Designing a minibinder against MbtK

The starting design is a helical minibinder of 76 residues that lies with its first two helices against the lysine N-acyltransferase MbtK from actinomycetes. All structures and effects on binding described here are a model's predictions, plausible perhaps, but never measured.

Target: MNRPETSSDKDPGKDNTPGKNGTFTVRPLDPASDAELVHGWVTHPKAAFWLMGGAQLQDVEREYRDIAAHPHHDAFIGLHDGEPAFLIERYDPTEVELKGLYEAEPGDIGMHFLVAPTDTPVHGFTRAVITAVMDFLFADPSVRRVVVEPDVTNSAVQALNKAVGFEVLREIAKPEKDALLSACTREQFEAATGGTDR

Starting binder: MEELVAFFMSLALRRLGIDAPLSAQKAFVKKFRRAFSVLLDEFEALNGKDYSREELKRYFDENFDRYESRFRAAFE

The two are predicted to dock like this:
Amino acid sequence: MNRPETSSDKDPGKDNTPGKNGTFTVRPLDPASDAELVHGWVTHPKAAFWLMGGAQLQDVEREYRDIAAHPHHDAFIGLHDGEPAFLIERYDPTEVELKGLYEAEPGDIGMHFLVAPTDTPVHGFTRAVITAVMDFLFADPSVRRVVVEPDVTNSAVQALNKAVGFEVLREIAKPEKDALLSACTREQFEAATGGTDR
Amino acid sequence: MEELVAFFMSLALRRLGIDAPLSAQKAFVKKFRRAFSVLLDEFEALNGKDYSREELKRYFDENFDRYESRFRAAFE
């Protein structure tokens, strides 16, 4: 049912501003229909740490089909005000990516996220995105702690992680990078972001 | 540099006929970076550090045979 908003604006109530950072929603990534969009994001120079800069379209589609078929790995498209704006990967760190590389705890979930590259960055947007990602992950009550493993040279994402409650556990060596393994419990996230980010 | 490594690793894999999913390619990144750095260092010694990616790609394509064994070793 279409209910177009009236455009007879009166005053500050025109178009009613959504919450502080707009509306974030998340849906499963559809490899067939999302591959072109995701290919444009992951091959952009600003997404260099995603390590897919040389990928062809069919490689991207195959990768995300494999993820969708995997029982311990998932990918999602994040929407901001209805428009695709970020990519989430969620994984069981006892089965993939970090298997055997750290002392896993019950309720650990691994995460990667990528904000769509843009020439018109908005201050605070990436912080709003990671906050929405953490809300999404913690919506599953079995999730106790989120783990991330950014490249040790990616100081921007390390600072962002700290701002939303991540604490560094240790450096780990992976075949693709030296990574700064970090974790954030539900309690740490709430303490870092309570009252001001939602 | 991560952009260059990911881009040229994909080119090397294709040139060598190695078909690997992107997730499997991540296992090669550190070894390929080391091999590629030899090419990059030699290119920069000849051409300086003020170059385009297209200039580097031309050197890579034209001189691939000189570095092929190093790249193959990285993909073991």

In the binder's first helix, Glu2 rests on the target's Ala48, Phe49 and Leu51, while Ala6, Ser10 and Arg14 follow the target loop from Leu51 to Gln56. The binder's Asp19 forms a salt bridge with target Arg62. In the second helix, Leu22 nestles among the target's Met52, Ala55, Asp59, Val60 and Glu63, and Lys30 meets the target segment from Lys174 to Asp178.

Each variant carries changes to the binder and is compared with the template, the best design up to that point.

The first variant combines Leu11→Ala, Arg34→Asp and Leu46→Glu, and is predicted to be advantageous. None of these positions holds a steady contact with the target before or after, although the binder's Pro21 now rests against target Arg62. The binder becomes more negative and less hydrophobic, which may affect its fold or placement, but the contacts cannot single out a cause. This variant becomes the template.

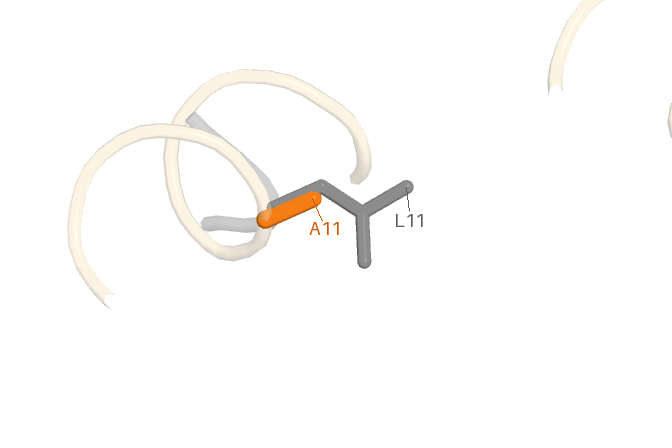
Leu11→Ala, with no target residue near enough to draw; close-ups show the old side chain in gray, the new one in orange and target residues in blue. Each close-up shows one of several predicted models, with close polar atoms joined by dashes; the text goes by what most predictions agree on, which may be fewer bonds.

Together, Ser10→Ala, Ala11→Arg and Lys26→Arg are predicted to be severely damaging. Without its hydroxyl, position 10 still touches target Gly54 but cannot hydrogen-bond to its backbone. Arg26 gives up the lysine's salt bridge to target Glu97 and its packing on Glu176, and pairs with Glu63 instead, while the binder's Ser23 loses a hydrogen bond to that same glutamate. Arg11 finds no steady partner. Competition for Glu63 may contribute, but the changes cannot be judged separately.

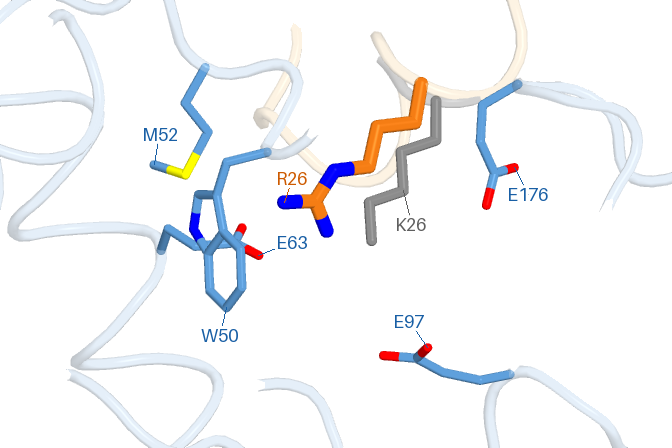
Lys26→Arg with target Trp50, Met52, Glu63, Glu97 and Glu176.

For Lys30→Phe alone, the prediction is heavy damage. The lysine forms a salt bridge with target Asp178 and a hydrogen bond to the backbone of Lys174, and its own backbone bonds to that of Pro175. Phenylalanine still lies along target Pro175, Glu176 and Lys177 but makes none of these polar links. Covering this surface is apparently no substitute for matching its charge and backbone groups.

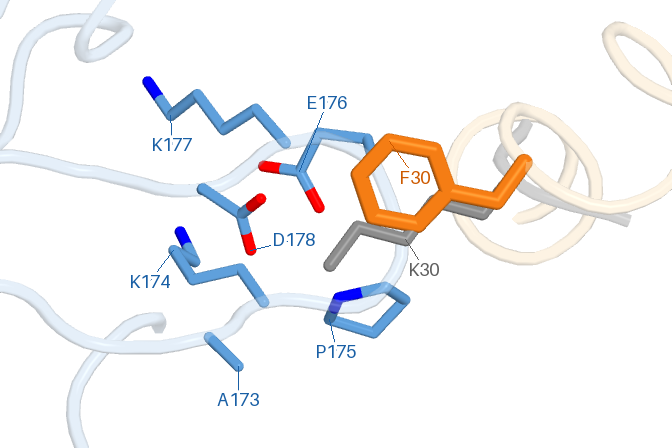
Lys30→Phe with the target segment from Ala173 to Asp178.

The pair Ala6→Val and Val29→Thr is predicted to be damaging. Valine at position 6 extends the alanine's contact with target Leu51 to Met52 and Gly53, and Thr29 stays on target Glu176. Elsewhere, the binder's Lys26 gains contacts along target Trp50 to Met52, while its Glu2 leaves target Ala48 and its Pro21 leaves target Arg62. The branched valine may nudge the binder out of position, though the threonine could share the blame.

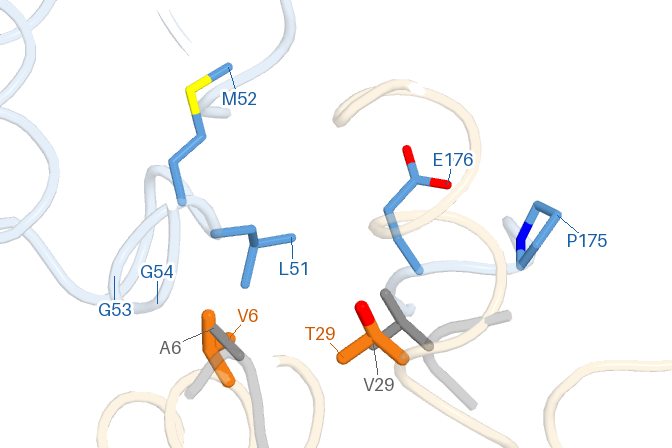
Ala6→Val and Val29→Thr with target Leu51 to Gly54, Pro175 and Glu176.

Ala27→Ile is predicted to do major damage. The alanine only grazes target Pro175, and with isoleucine the binder has no reliable placement on the target. A small side chain may be what lets the second helix approach this closely.

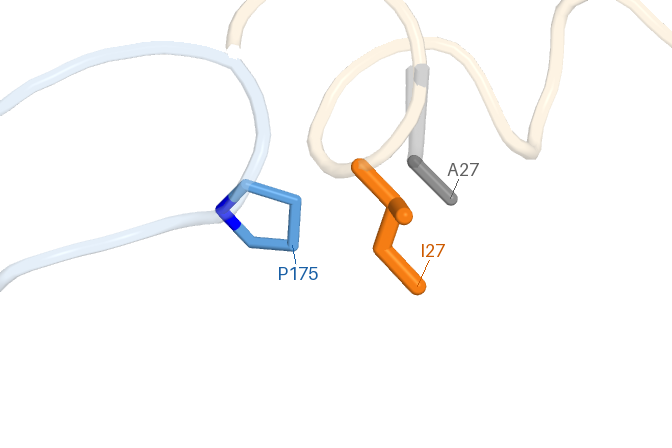
Ala27→Ile beside target Pro175, with the variant laid onto the template's pose.

A variant with Glu2→Met, Arg14→Phe and Ser23→Met is predicted to be very damaging. In the template, Glu2 lies on the target's hydrophobic patch around Phe49, Arg14 hydrogen-bonds to the backbone of target Gly54 and leans on Gln56, and Ser23 hydrogen-bonds to target Glu63. The variant yields no trustworthy complex. Phenylalanine and methionine cannot reproduce those side-chain hydrogen bonds, which may matter, but no single change is isolated.

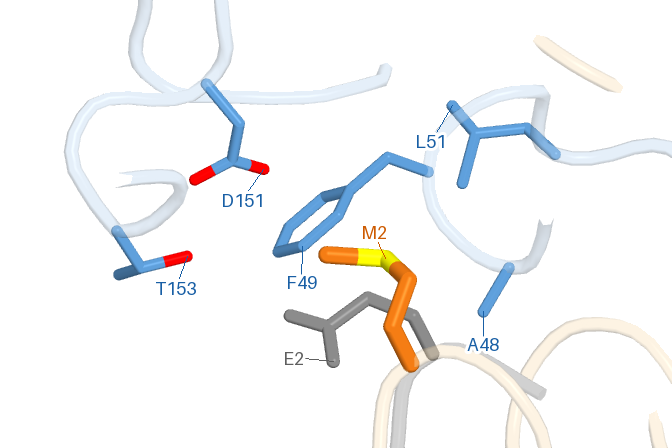
Glu2→Met with target Ala48, Phe49, Leu51, Asp151 and Thr153.

Damage is also predicted for Glu2→Val with Ser23→Glu. Valine keeps contact with target Ala48 and Phe49, loses Leu51, and removes a negative charge from beside target Asp151. Glu23, however, replaces the serine's hydrogen bonds to target Glu63 with a close approach of like charges. That repulsion is the likelier culprit, and it could mask any benefit at position 2.

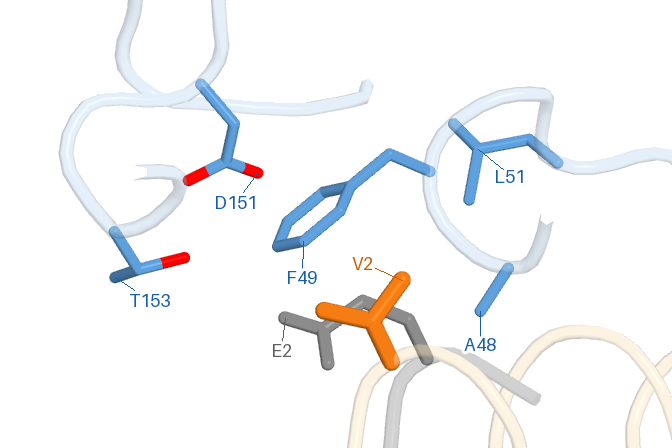
Glu2→Val with target Ala48, Phe49, Leu51, Asp151 and Thr153.

Introducing Pro21→Trp and Lys30→Trp together is predicted to be deeply damaging. No dependable pose emerges. Bulky rings replace both the compact proline against target Arg62 and the lysine that pairs with target Asp178, and either change might be enough to unsettle the complex.

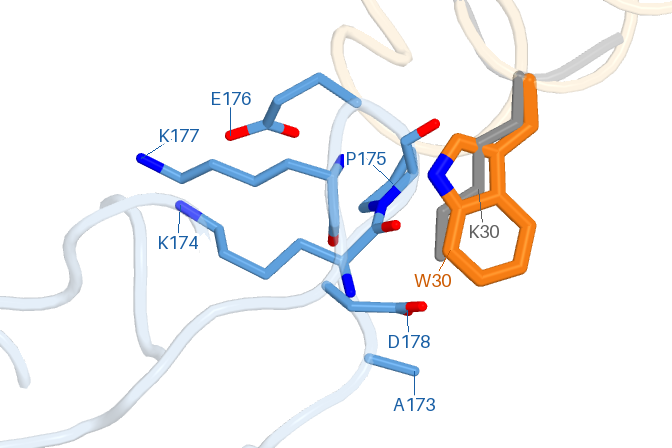
Lys30→Trp with target Ala173 to Asp178, the variant laid onto the template's pose.

On its own, Ala6→Leu is predicted to be strongly damaging. Leucine touches target Leu51 just as alanine does, but one turn away the binder's Glu2 loses contact with target Ala48 and Phe49. The extra bulk may prop the start of the helix off the surface, a reading that also fits the valine variant.

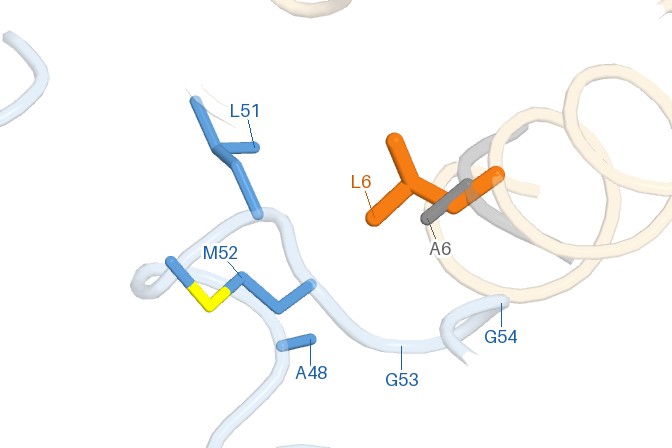
Ala6→Leu with target Ala48 and Leu51 to Gly54.

Arg33→Thr comes out as damaging in the prediction. The arginine only brushes target Glu176, and threonine makes no steady contact; the binder's Pro21 also slips off target Arg62. A positive charge near an acidic residue may help even without a firm salt bridge.

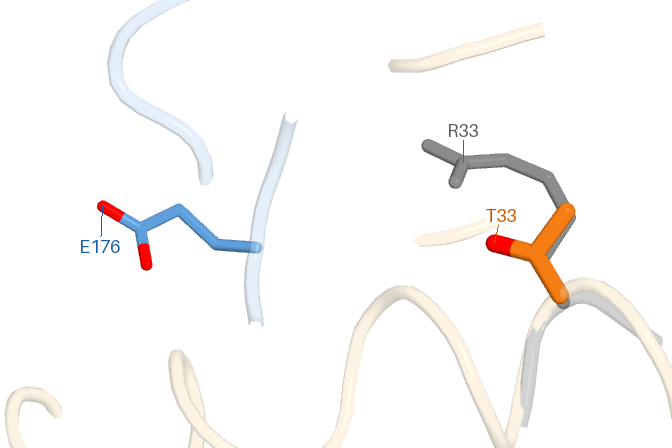
Arg33→Thr with target Glu176.

With Lys30→Leu, the predicted effect is damaging, though less so than with phenylalanine. Leucine preserves the packing along target Pro175 to Lys177 but loses the hydrogen bonds and the salt bridge to Asp178. It can evidently stand in for the lysine's hydrocarbon stem, but not for its charged tip.

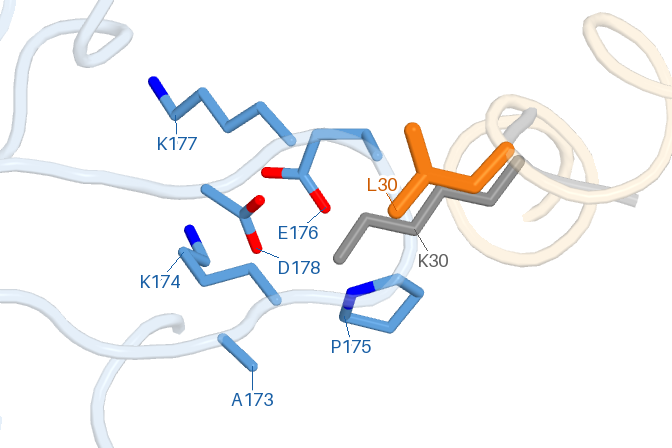
Lys30→Leu with target Ala173 to Asp178.

The combination of Leu4→Tyr and Lys57→Glu is predicted to be highly advantageous. Neither position, in the first and third helices respectively, touches the target steadily before or after. The interface nonetheless adjusts: the binder's Phe7 settles on target Gly53 and its Lys26 on target Leu51. Meanwhile, binder Glu2 leaves target Ala48, binder Glu3 leaves target Pro45, and binder Ser10 loses its hydrogen bond to target Gly54. An indirect effect on helix packing or charge is possible, but these contacts do not explain so large a gain. Both changes enter the template.

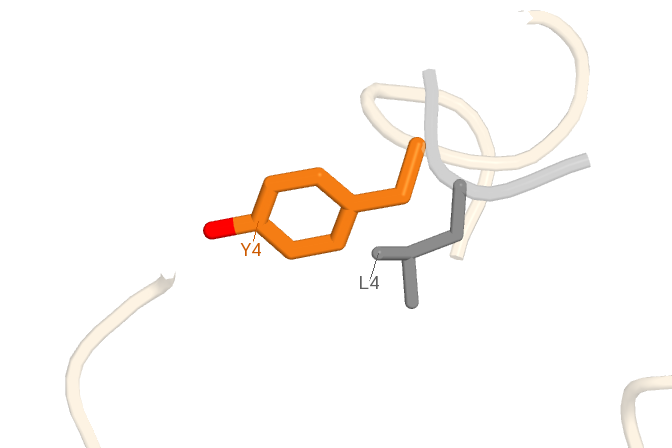
Leu4→Tyr, with no target residue near enough to draw.

Lys30→Gln, made in this new template, is predicted to be seriously damaging. Glutamine retains the backbone-to-backbone bond with target Pro175 and packs along the segment, yet loses both the hydrogen bond to Lys174 and the salt bridge to Asp178. Polarity alone seems insufficient, since glutamine is shorter than lysine and has no charge.

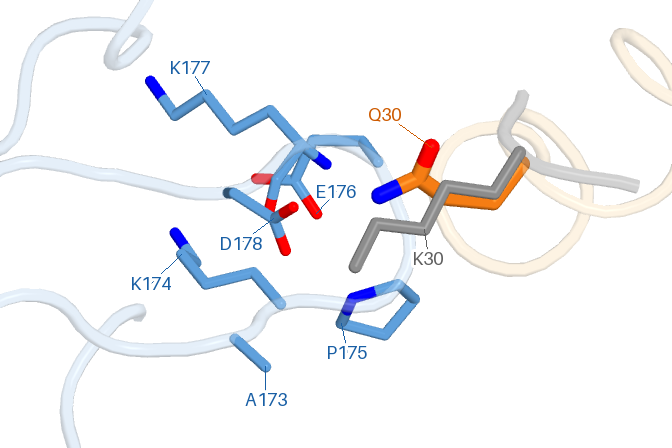
Lys30→Gln with target Ala173 to Asp178.

The prediction for Glu2→Ile is advantageous. In the current template, the glutamate no longer packs on the target and merely sits near the like-charged target Asp151. Isoleucine removes that pairing and lies on target Ala48 and Phe49, while the binder's Ala6 gains contact with target Met52. Trading repulsion for hydrophobic packing plausibly explains the gain. It also suggests that the earlier valine and methionine may have been held back by their accompanying changes. Ile2 is carried forward.

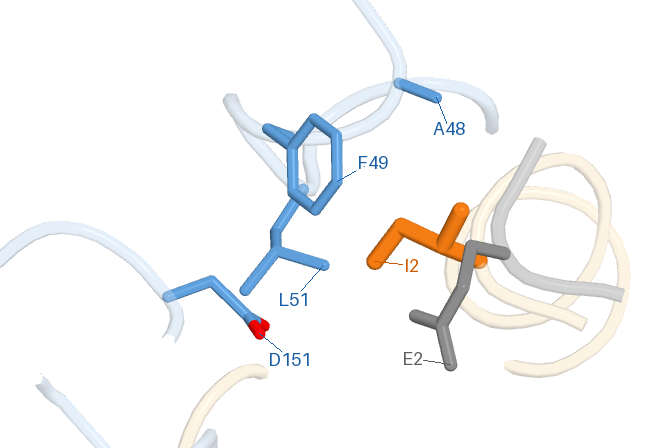
Glu2→Ile with target Ala48, Phe49, Leu51 and Asp151.

Pro21→Tyr is predicted to cause severe damage. Proline rests against target Arg62 from the loop leading into the binder's second helix, and with tyrosine no convincing pose is found. The loop may need proline's rigidity or its small size, either of which would also fit the tryptophan variant.

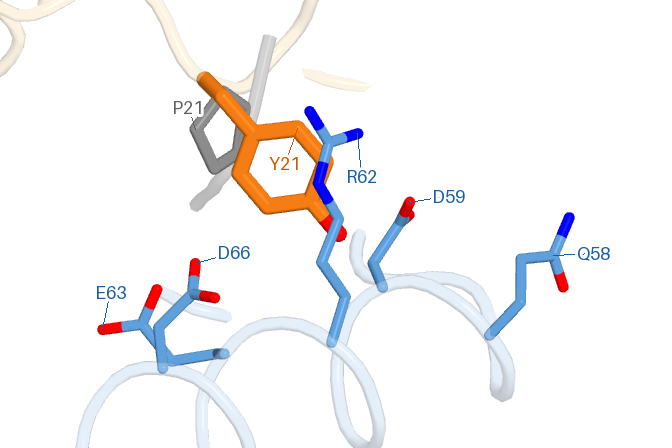
Pro21→Tyr with target Gln58, Asp59, Arg62, Glu63 and Asp66, the variant laid onto the template's pose.

Lys30→Arg is predicted to be damaging. Arginine keeps the salt bridge to target Asp178 and hydrogen-bonds to the backbone of Lys174, Pro175 and Lys177. However, it loses the lysine's packing on target Lys174 and Pro175, along with the backbone-to-backbone bond to Pro175. Shape appears to matter as well as charge, and the broad guanidinium group may fit less snugly.

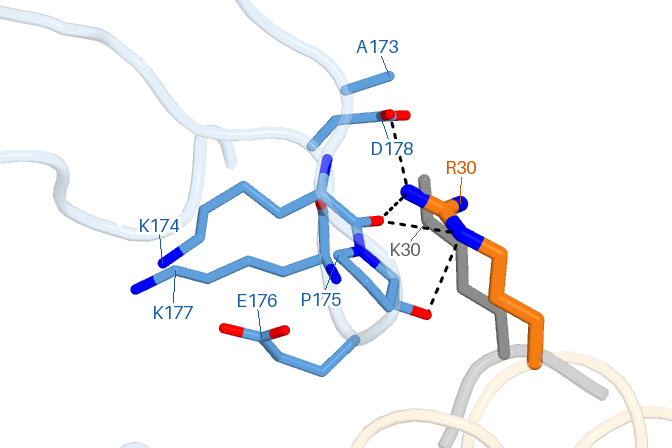
Lys30→Arg with target Ala173 to Asp178.

Taken together, Arg14→Lys, Asp19→Asn and Lys26→Glu are predicted to be extremely damaging. The binder cannot be placed with confidence. The changes shorten the side chain that bonds to target Gly54, neutralize the partner of target Arg62, and reverse the charge of a residue lying on target Leu51 and Met52, near Glu176. Any of these could contribute.

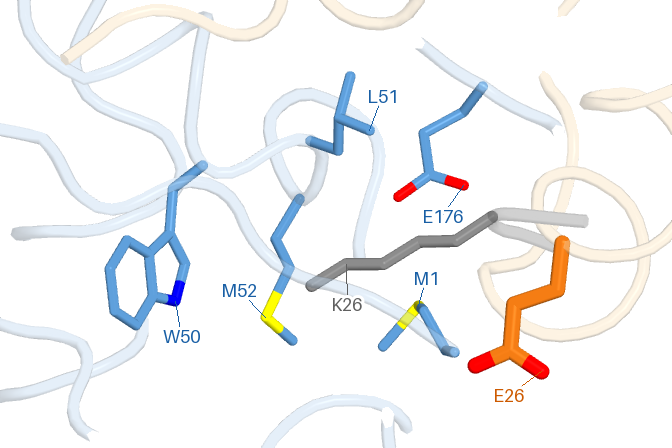
Lys26→Glu with target Met1, Trp50, Leu51, Met52 and Glu176.

Phe7→Ala is predicted to have a damaging effect. The ring lies on target Gly53 and Gly54, which alanine scarcely reaches, and the binder's Arg14 also loses its packing on target Gln56. Glycines leave the backbone exposed, offering a flat surface that probably suits an aromatic ring.

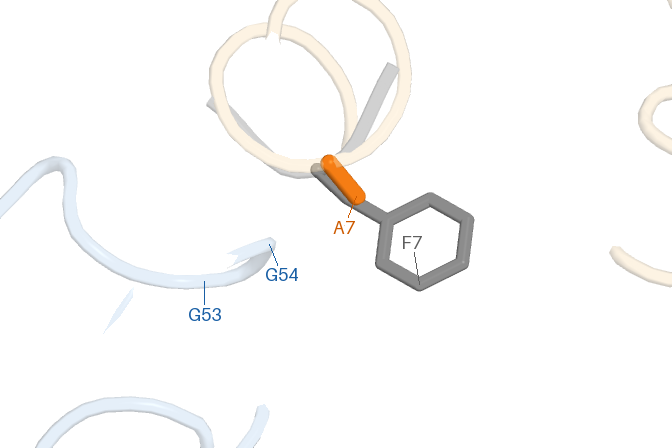
Phe7→Ala with target Gly53 and Gly54.

The best design overall is therefore the template carrying Glu2→Ile, Leu4→Tyr, Leu11→Ala, Arg34→Asp, Leu46→Glu and Lys57→Glu. It is predicted to be far better than the start, and its interface is modelled with confidence.

Final binder: MIEYVAFFMSAALRRLGIDAPLSAQKAFVKKFRDAFSVLLDEFEAENGKDYSREELERYFDENFDRYESRFRAAFE

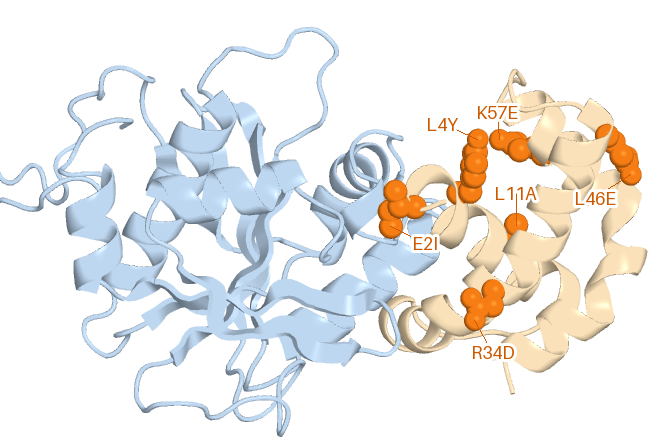
The final complex, with the target in pale blue, the binder in pale orange and side chains that differ from the start as orange spheres.

Along the binder's first helix, the predictions favor a hydrophobic residue such as isoleucine at position 2 for target Ala48 and Phe49, a small alanine at 6 against target Leu51, and phenylalanine at 7 over the target's glycines. They favor proline at 21 against target Arg62, alanine at 27, arginine at 33 and, above all, lysine at 30, which outperforms every replacement tried against target Lys174 to Asp178. The binder's Ser10, Arg14, Asp19, Leu22, Ser23, Lys26 and Val29 complete the modelled interface, though none is tested alone. Changes away from the interface can also help, for reasons the contacts leave open. The predictions argue against added bulk at positions 6, 21 and 27, against a neutral side chain at 30, and against acidic residues facing the target's Asp151 or, less certainly, its Glu63.